The target is a GIY-YIG domain-containing protein from the PVC group.

Target sequence: MVPSLSRDTPVVYILSLRSGVFYVGCSTDFEARLREHEHGTACHTTRVDPPEGLLFVEVQPDFPTARRREAQIKRWSRAKKQALVNRDYRLLQQLSRSRE

Starting antibody Fv, numbered sequentially along each chain: VH: EVQLQQSGAELVKPGASVKISCKASGYLFLAYALNWVKQSRGKSLEWIGYIDPVSGNTNYNQRFKGKATLTVDKSSSTAYIQLNSLTSEDSAVYYCARDLSPLLPVMEYWGQGTSVTVSS VL: DIVMTQTTSSLSASLGDRVTISCRASQDVGDSLNWYQQKPDGTVKLLLYYADKLASGVPSRFSGSGSGTDYSLTISNLEPEDIATYYCQQDFTPPFTFGGGTKLEIK

This is the structural model for those sequences.
């Protein structure tokens, strides 16, 4: 993989796990974090239910904001997470209004 | 600094194909979709489609299905458009453009454009 | 497809003028309306998005207004570097269509 500007870049990301569950995480070094998930060294959840693919990545202005965004997305229904993954911002807006 | 560097001008014959590259730098390539836009001489801009660099999934303007194929190479942070069965109507400047965010399909950063001239 | 209409294709103005460029959509686009500047050398840049939000690094003499089907771009205190063609674009629903452009020239 060609080196990228992932270091010191706060992100929120979504993985598809072997079970079909969406895993939401955040990091300040995305490529390093992905390697940890792939090798089973990132966390218990992805060690016992390995990632099958990256679905989504979103840059945040700083890590505290990334953690808040991660927490927000974790609470979303599968339908809202899928809308984000599909870049279907209009559907996401519709689904968000039903909760606001 | 965000940059989208496109490949150089192309002079090609009718019936040929051309592949234009768009090398991204200064940002996390996987975090943003890339759009392609056509502008014929003296005319307005036309949205061709976009590609999601994570999945490779595309969304095409119906007018360009069969004409354009969008791809990415994650390892080189490069997006491509291939234009097939070229005619004089395909002579244009082609731009790549990066979305502002996943939630706003707004073309924030643009490449410098690539001129394609189809002539016999 | 949503048709975006900029009825003024060319506009002449003097330095320091206030100019307004209009854009009309064939249906309500819910403020999902962007403005782009294309310089004579072909360089394209985002000016405004979501009808009135200023893109990063764009001077405050640019402003946007409108709603529903009718939108405007205003340039106050016209400067020489504002010589360009201005395009509106809707991002409400694909295909994301552009207006025909308004070319701004200095008298």
């Amino acid at each position: 993989m060609v080196p990228s500007l992932s270091r010191d870049t706060p992100v929120v990301y979504i993985l598809s796990l072997r079970s079909g569950v969406f895993y939401v995480g955040c990091s300040t070094d995305f490529e390093a974090r992905l390697r940890e998930h792939e090798h089973g060294t990132a966390c218990h959840t992805t060690r016992v239910d390995p990632p099958e693919g990256l679905l989504f990545v979103e840059v945040q202005p700083d890590f505290p904001t990334a953690r808040r965004r991660e927490a927000q997305i974790k609470r979303w229904s599968r339908a809202k997470k899928q809308a984000l993954v599909n870049r279907d911002y209009r559907l996401l807006q519709q689904l968000s209004r039903s909760r606001e | 600094e965000v940059q989208l560097q496109q490949s150089g001008a192309e002079l090609v014959k009718p019936g040929a194909s051309v592949k234009i590259s768009c090398k991204a730098s200064g940002y996390l390539f996987l975090a943003y979709a890339l759009n392609w836009v056509k502008q014929s001489r003296g005319k307005s801009l036309e949205w061709i489609g976009y590609i999601d660099p994570v999945s490779g999934n595309t969304n095409y303007n119906q007018r360009f299905k069969g004409k354009a194929t969008l791809t990415v190479d994650k390892s080189s942070s490069t997006a491509y458009i291939q234009l097939n069965s070229l005619t004089s109507e395909d002579s244009a400047v082609y731009y790549c453009a990066r979305d502002l965010s996943p939630l706003l399909p707004v073309m924030e950063y643009w490449g410098q454009g690539t001129s394609v001239t189809v002539s016999s | 497809d949503i048709v975006m209409t900029q009825t003024t294709s060319s506009l002449s103005a003097s330095l320091g003028d206030r100019v307004t460029i209009s854009c009309r959509a064939s249906q309500d686009v819910g403020d999902s309306l962007n403005w782009y500047q294309q310089k004579p050398d072909g360089t394209v840049k985002l000016l405004l998005y979501y009808a009135d939000k200023l893109a990063s690094g764009v001077p405050s003499r640019f402003s946007g207004s409108g709603s529903g089907t009718d939108y405007s771009l205003t340039i106050s205190n016209l400067e020489p570097e504002d010589i360009a063609t201005y395009y509106c674009q809707q991002d409400f629903t694909p295909p994301f269509t552009f207006g025909g452009g308004t070319k701004l020239e200095i008298k």

All structures and changes in binding described here are computed predictions, not measurements.

## Variant 1

Does VH Y27R/L30R/A31V disrupt the binder's association with the target?

Prediction: Yes, severely. In the parent (the best design so far), VH A31 rests against target V57, while VH Y27 and L30 graze mostly hydrophobic residues. The variant has no reliable pose, so the cause is uncertain, but two arginines may suit this greasy surface poorly.

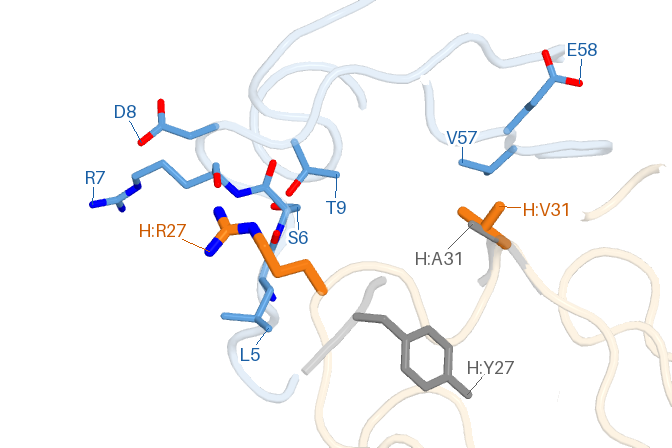
VH Y27R/A31V is overlaid on the parent's pose near target L5 and V57, with old side chains gray, new ones orange and target residues blue. These views use one predicted model apiece and draw its polar contacts as dashes; the text follows the consensus of the predictions, so the two can differ.

## Variant 2

Would swapping the parent for the VH A31T/P102A plus VL S32N variant improve our hit?

Prediction: No, it is a major setback, with no dependable pose. The parent's VH A31 and P102 lie against target strand residues V57 and F56, respectively, and VL S32 makes no stable contact. Threonine, like valine, may be too bulky at VH 31, although neither is tested alone.

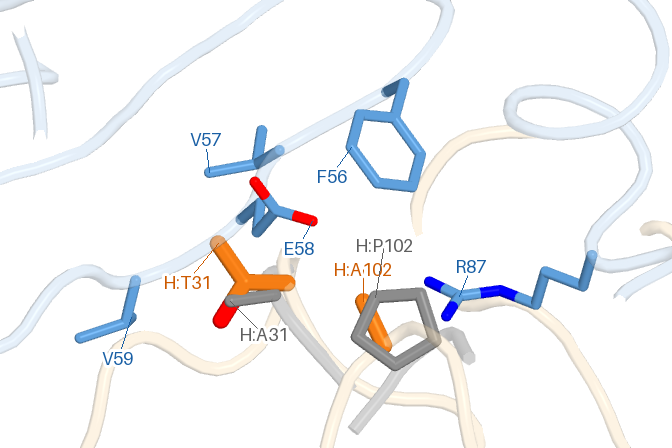
VH A31T/P102A is overlaid on the parent's pose beside target F56 and V57.

## Variant 3

Would VH Y27L/Y32N plus VL S32G make the binder better?

Prediction: Probably not; it looks far worse. In the parent, VH Y32 leans on target V59 and VH Y27 brushes target L5. Removing both rings could cost packing and loosen CDR-H1, while glycine could relax CDR-L1, but there is no trustworthy pose to check.

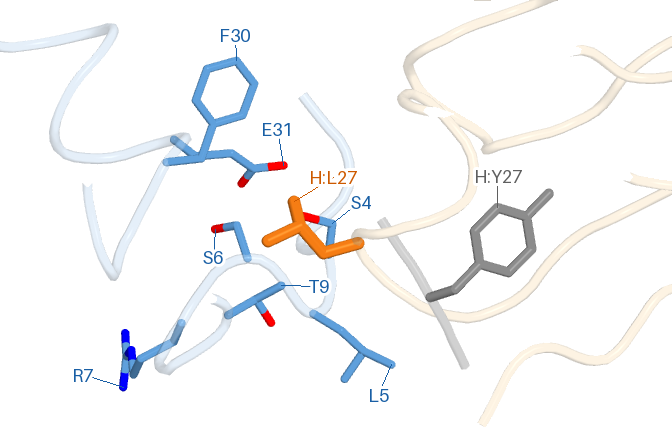
VH Y27L is overlaid on the parent's pose near target L5.

## Variant 4

Where does the VH S55N/N57K plus VL G30D variant land relative to the parent?

Prediction: Above it, and it becomes the new parent. VL D30 in CDR-L1 forms a salt bridge with target R90, where glycine made no lasting contact. Neither CDR-H2 position engages the target steadily before or after, so the charge pair is the likeliest explanation, though it is not isolated.

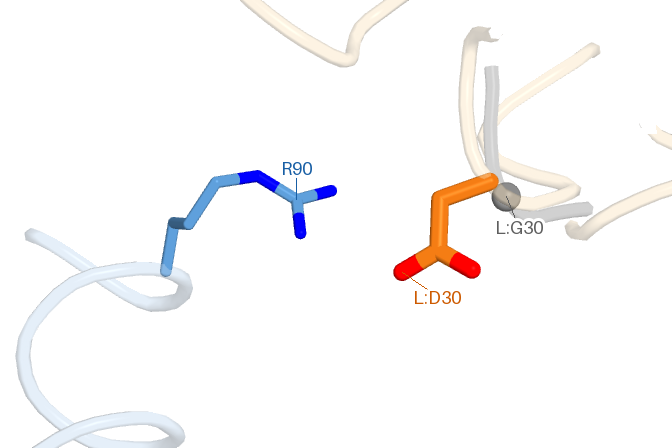
VL G30D is shown with target R90.

## Variant 5

Does VH L28H/Y50V/V54Y disrupt association with the target?

Prediction: Yes, badly, and no convincing pose emerges. The parent sets VH L28 against target V59 and VH V54 against target L54 and L55, while VH Y50 skims target N86. Polar histidine and bulky tyrosine may fit those aliphatic patches poorly.

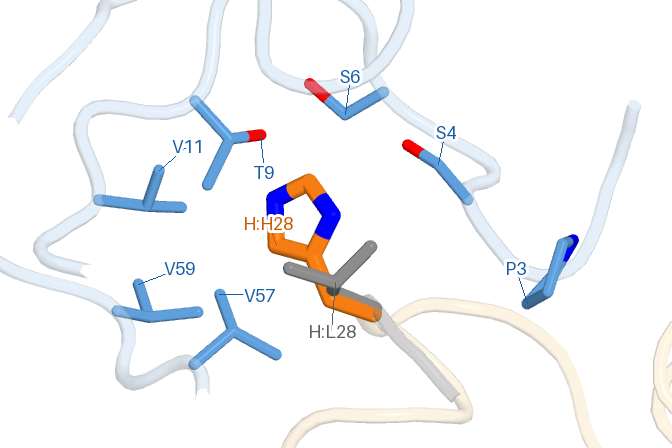
VH L28H is overlaid on the parent's pose near target S6 and V59.

## Variant 6

Would trading the parent for VH F29N/P102R plus VL F92Y improve our hit?

Prediction: No, it is a large step back. In the parent, VH P102 meets target F56, E58 and R87, and VL F92 lies against target R90. The variant cannot be placed reliably. Arginine may crowd the proline's site, and losing VH F29, which typically supports CDR-H1 from within, may deform that loop.

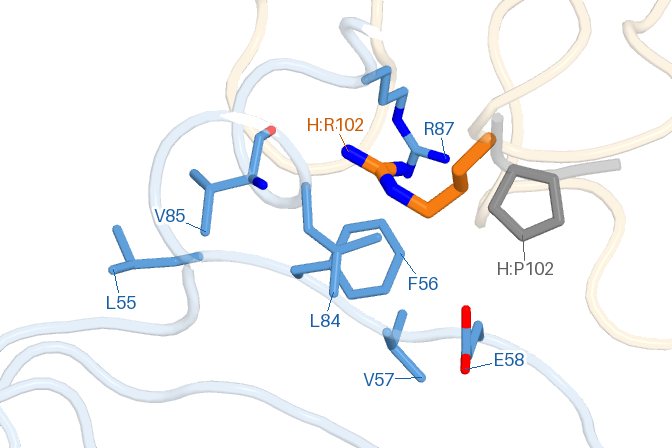
VH P102R is overlaid on the parent's pose among target F56, E58 and R87.

## Variant 7

Would VH F29T plus VL D30E make the binder better?

Prediction: Probably not; it looks much worse and lacks a credible pose. Glutamate keeps the charge that pairs VL D30 with target R90 but alters its reach. VH F29 has no stable target contact, so any harm from replacing it is presumably structural.

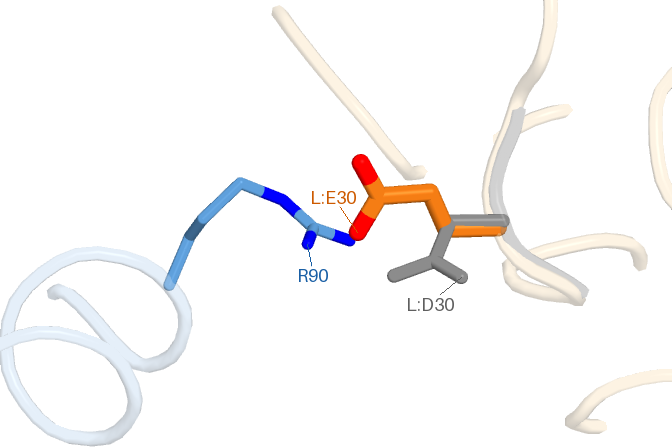
VL D30E is overlaid on the parent's pose beside target R90.

## Variant 8

Where does the VH D99E/L104S variant land relative to the parent?

Prediction: Above it, so both CDR-H3 mutations carry forward. VH D99 had no steady partner, whereas the longer E99 forms a salt bridge with target R87 and a hydrogen bond to target Y89. These may outweigh the packing on that tyrosine lost through VH L104S. Packing against target R87 also passes from VH D52 to VH A33.

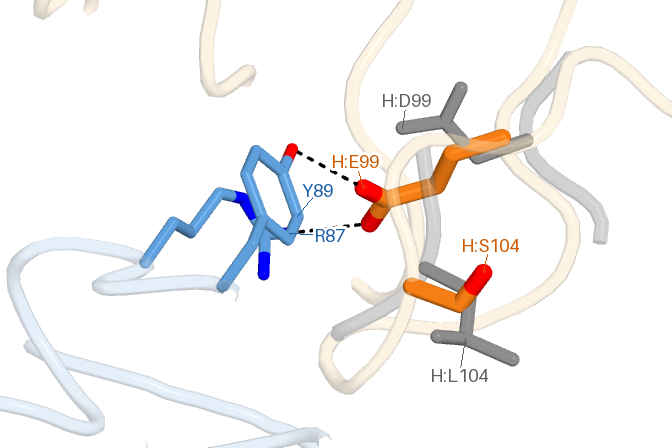
VH D99E/L104S is shown with target R87 and Y89.

## Variant 9

Does VH Y27F/L28N/E99W disrupt the binder's association with the target?

Prediction: Yes, drastically, leaving no reliable pose. Tryptophan cannot reproduce VH E99's salt bridge to target R87, and asparagine removes the leucine resting on target S6 and V59. Either seems more damaging than losing VH Y27's hydroxyl.

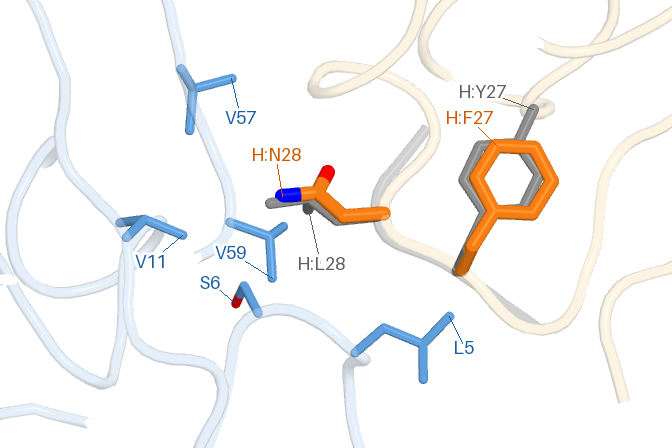
VH Y27F/L28N is overlaid on the parent's pose near target L5, S6 and V59.

## Variant 10

Would swapping the parent for VH K57Y/S101M/S104V improve our hit?

Prediction: No, it is a major setback. VH Y57 settles against target N86, and VH Y32, Y50 and D52 gain contacts. VH M101 loses serine's light touch on target Y89, which VH V104 still only grazes. The contacts do not explain so large a drop.

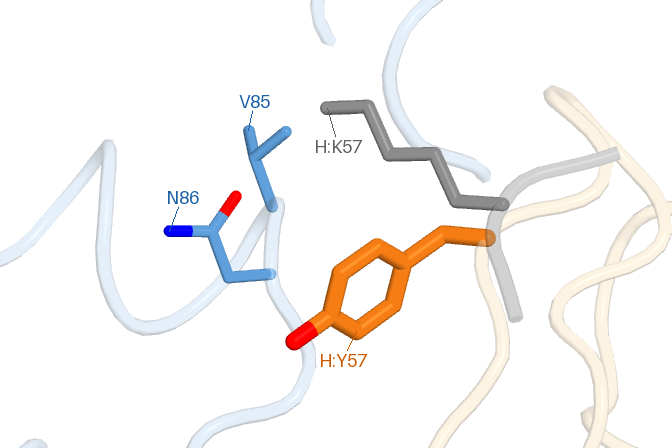
VH K57Y is shown with target V85 and N86.

## Variant 11

Would VH L30A/A31D plus VL F96W make the binder better?

Prediction: Probably not; it looks far worse, with no dependable pose. Aspartate puts a charge where VH A31 meets hydrophobic target V57, plausibly a costly place to shed water. VH L30A also trims a side chain near that patch, and VL F96W adds bulk beside target Y89.

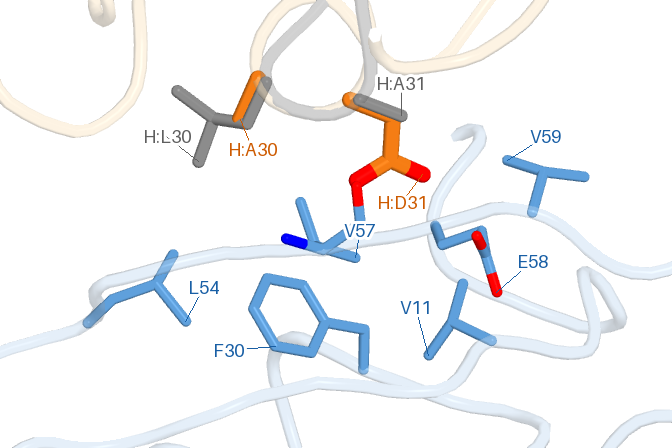
VH L30A/A31D is overlaid on the parent's pose near target F30, L54 and V57.

## Variant 12

Where does VH L28V/L103W plus VL F96Y land relative to the parent?

Prediction: Below it. VH W103 exchanges leucine's contact with target L84 for a hydrogen bond to target E58 and packing against target R69, W76 and L92. VH V28 still reaches target V59, and VL Y96 only skims target Y89. The wider footprint brings no net benefit, perhaps because tryptophan strains CDR-H3.

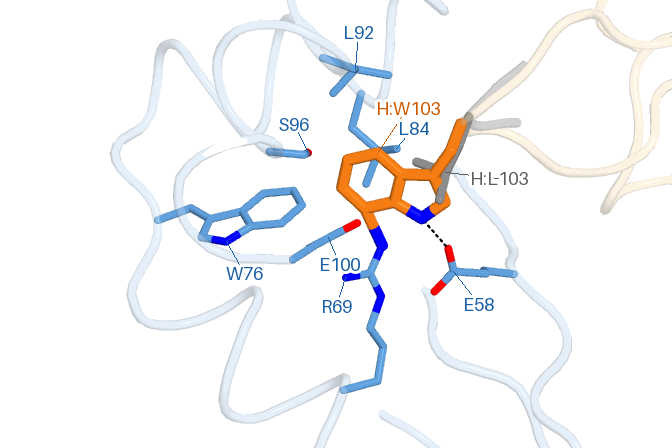
VH L103W is shown among target E58, R69, W76, L84 and L92.

## Variant 13

Does VH Y27V/S104N disrupt association with the target?

Prediction: Yes, association weakens. VH V27 brushes target L5 as tyrosine did, while VH N104 loses serine's faint contact with target Y89. Such small contact changes leave the decline largely unexplained.

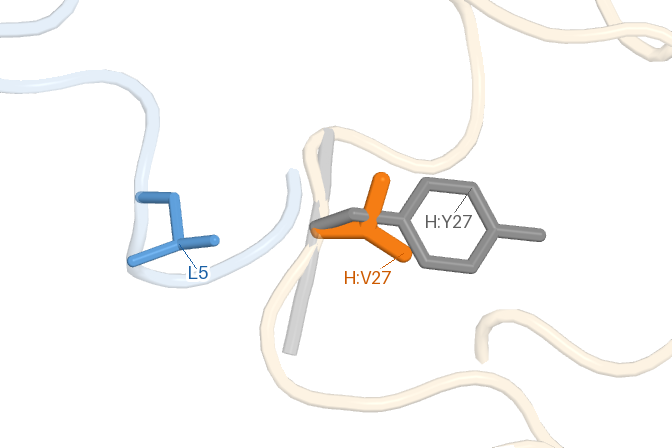
VH Y27V is shown beside target L5.

## Variant 14

Would replacing the parent with VH L28S/Y32H plus VL D30E improve our hit?

Prediction: No, it is a severe setback. The pose shifts: VH S28 only grazes target V59, VH H32 loses touch with it, and VH A31 no longer sits against target V57. VL E30 forms a salt bridge with target R97, where the parent's aspartate now only brushes target R90 and R97. That apparently cannot offset the looser hydrophobic packing.

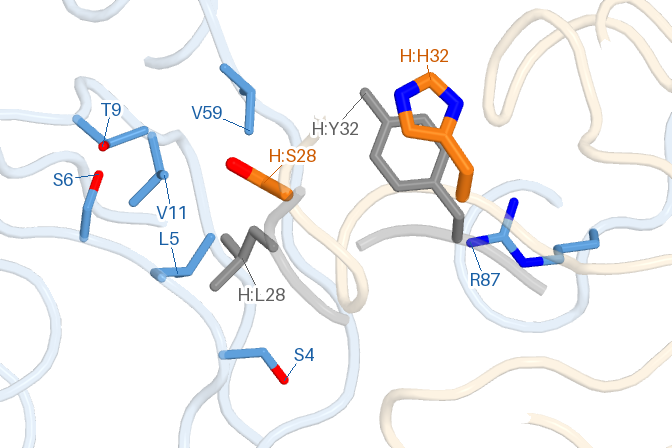
VH L28S/Y32H is shown near target S6, V59 and R87.

## Variant 15

Would VH Y27S/S104L/P105A make the binder better?

Prediction: Probably not; it looks much worse. Restored VH L104 lies against target Y89, but VH A105 gives up most of proline's contact with that ring, and VH E99 loses its hydrogen bond to it. This rearrangement may be costly, as may removing the VH Y27 ring from CDR-H1.

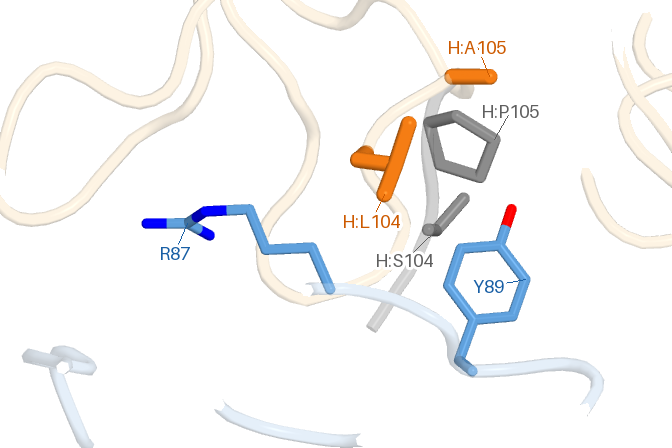
VH S104L/P105A is shown with target R87 and Y89.

## Variant 16

Where does VH E99A/P102A plus VL F96Y land relative to the parent?

Prediction: On par, so the parent stays. VH A99 loses the bonds to target R87 and Y89, VH A102 preserves packing against target F56 and E58, and VL Y96 remains peripheral. New contacts may compensate: VH L28 with target F30, VH D52 with target R87, and a salt bridge from VL D30 to target R97.

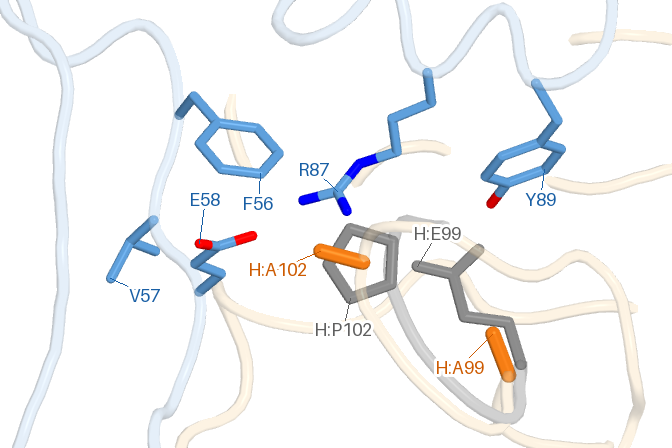
VH E99A/P102A is shown with target F56, E58, R87 and Y89.

## Variant 17

Does VH L30I/P102A/L103T disrupt the binder's association with the target?

Prediction: No, association is promoted, and this becomes the parent. VH I30 nestles against target F30 and V57, which leucine only skimmed. VH A102 keeps proline's contacts, and VH T103 meets target L92 instead of L84. VH A31 and Y50 gain hydrogen bonds to target R87, and VH Y32 closes onto target V59, suggesting a snugger overall fit that cannot be assigned to one mutation.

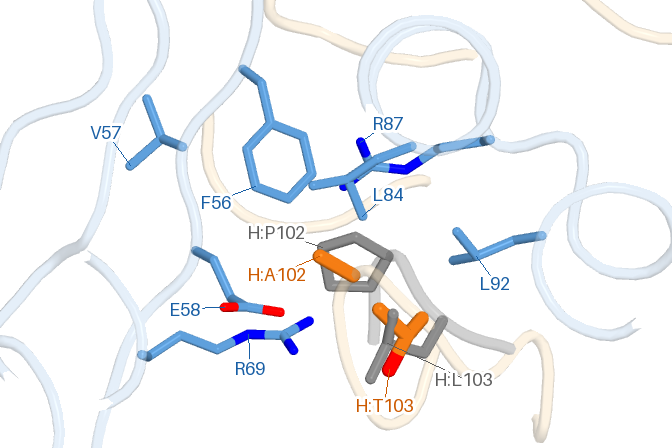
VH P102A/L103T is shown among target F56, E58, L84 and L92.

## Variant 18

Would swapping the parent for VH I30V/P105Q plus VL F92L improve our hit?

Prediction: No, it is a setback. The shorter VH V30 loses target F30 and hardly reaches target V57, while VL L92 only grazes target R90. VH Q105 still lies against target Y89, but VH Y50 and VL F96 no longer do. The lost packing likely outweighs a new hydrogen bond from VL T93 to target R90.

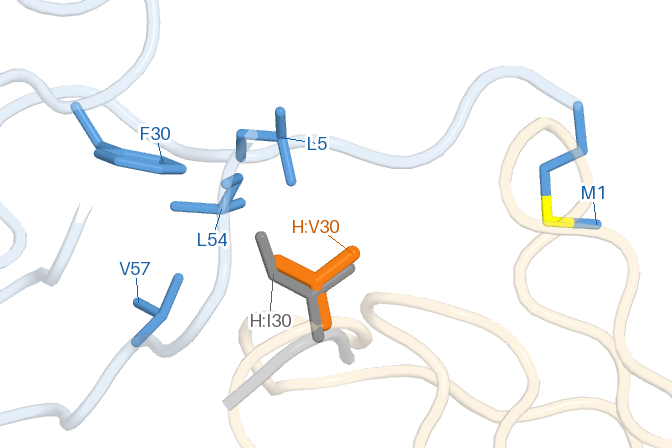
VH I30V is shown near target F30, L54 and V57.

## Which design comes out best?

Variant 17 does, with predicted binding far better than the start's. It carries VH L30I/S55N/N57K/D99E/P102A/L103T/L104S and VL G30D.

Final sequence: VH: EVQLQQSGAELVKPGASVKISCKASGYLFIAYALNWVKQSRGKSLEWIGYIDPVNGKTNYNQRFKGKATLTVDKSSSTAYIQLNSLTSEDSAVYYCARELSATSPVMEYWGQGTSVTVSS VL: DIVMTQTTSSLSASLGDRVTISCRASQDVDDSLNWYQQKPDGTVKLLLYYADKLASGVPSRFSGSGSGTDYSLTISNLEPEDIATYYCQQDFTPPFTFGGGTKLEIK

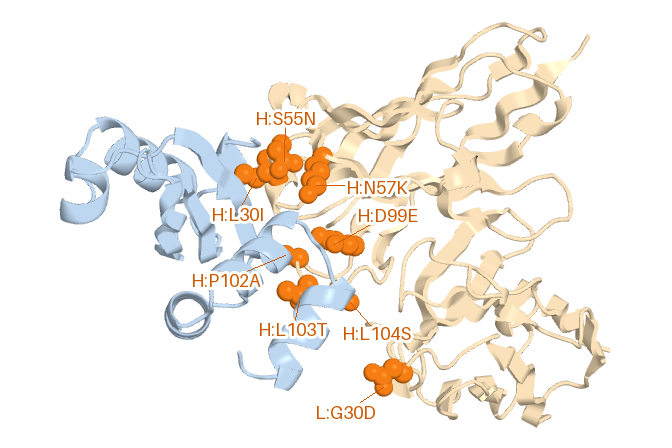
The final complex shows the target in pale blue and the binder in pale orange, with side chains changed from the start as orange spheres.

## What does this target want from a binder?

The predictions favor close-fitting, largely nonpolar side chains along the target's L54 to V59 strand and nearby F30. VH L28, I30, A31, Y32 and V54 supply them, with alanine or proline at VH 102.

They also favor acidic partners for the target's arginines: VH D52 and E99 for R87, and VL D30 for R90 or, in the final model, R97. VH E99 can, however, be lost without net cost alongside other mutations. Rings complete the interface, with VH Y50, VH P105 and VL F96 around target Y89, and VL F92 against target R90.

Because mutations always come in groups, the warnings are tentative. The predictions disfavor variants that enlarge VH A31, make VH 28 polar, replace VH Y27, F29, Y32 or P105, or put very large side chains at VH 102 or 103. They generally reward preserving snug packing over simply adding contacts.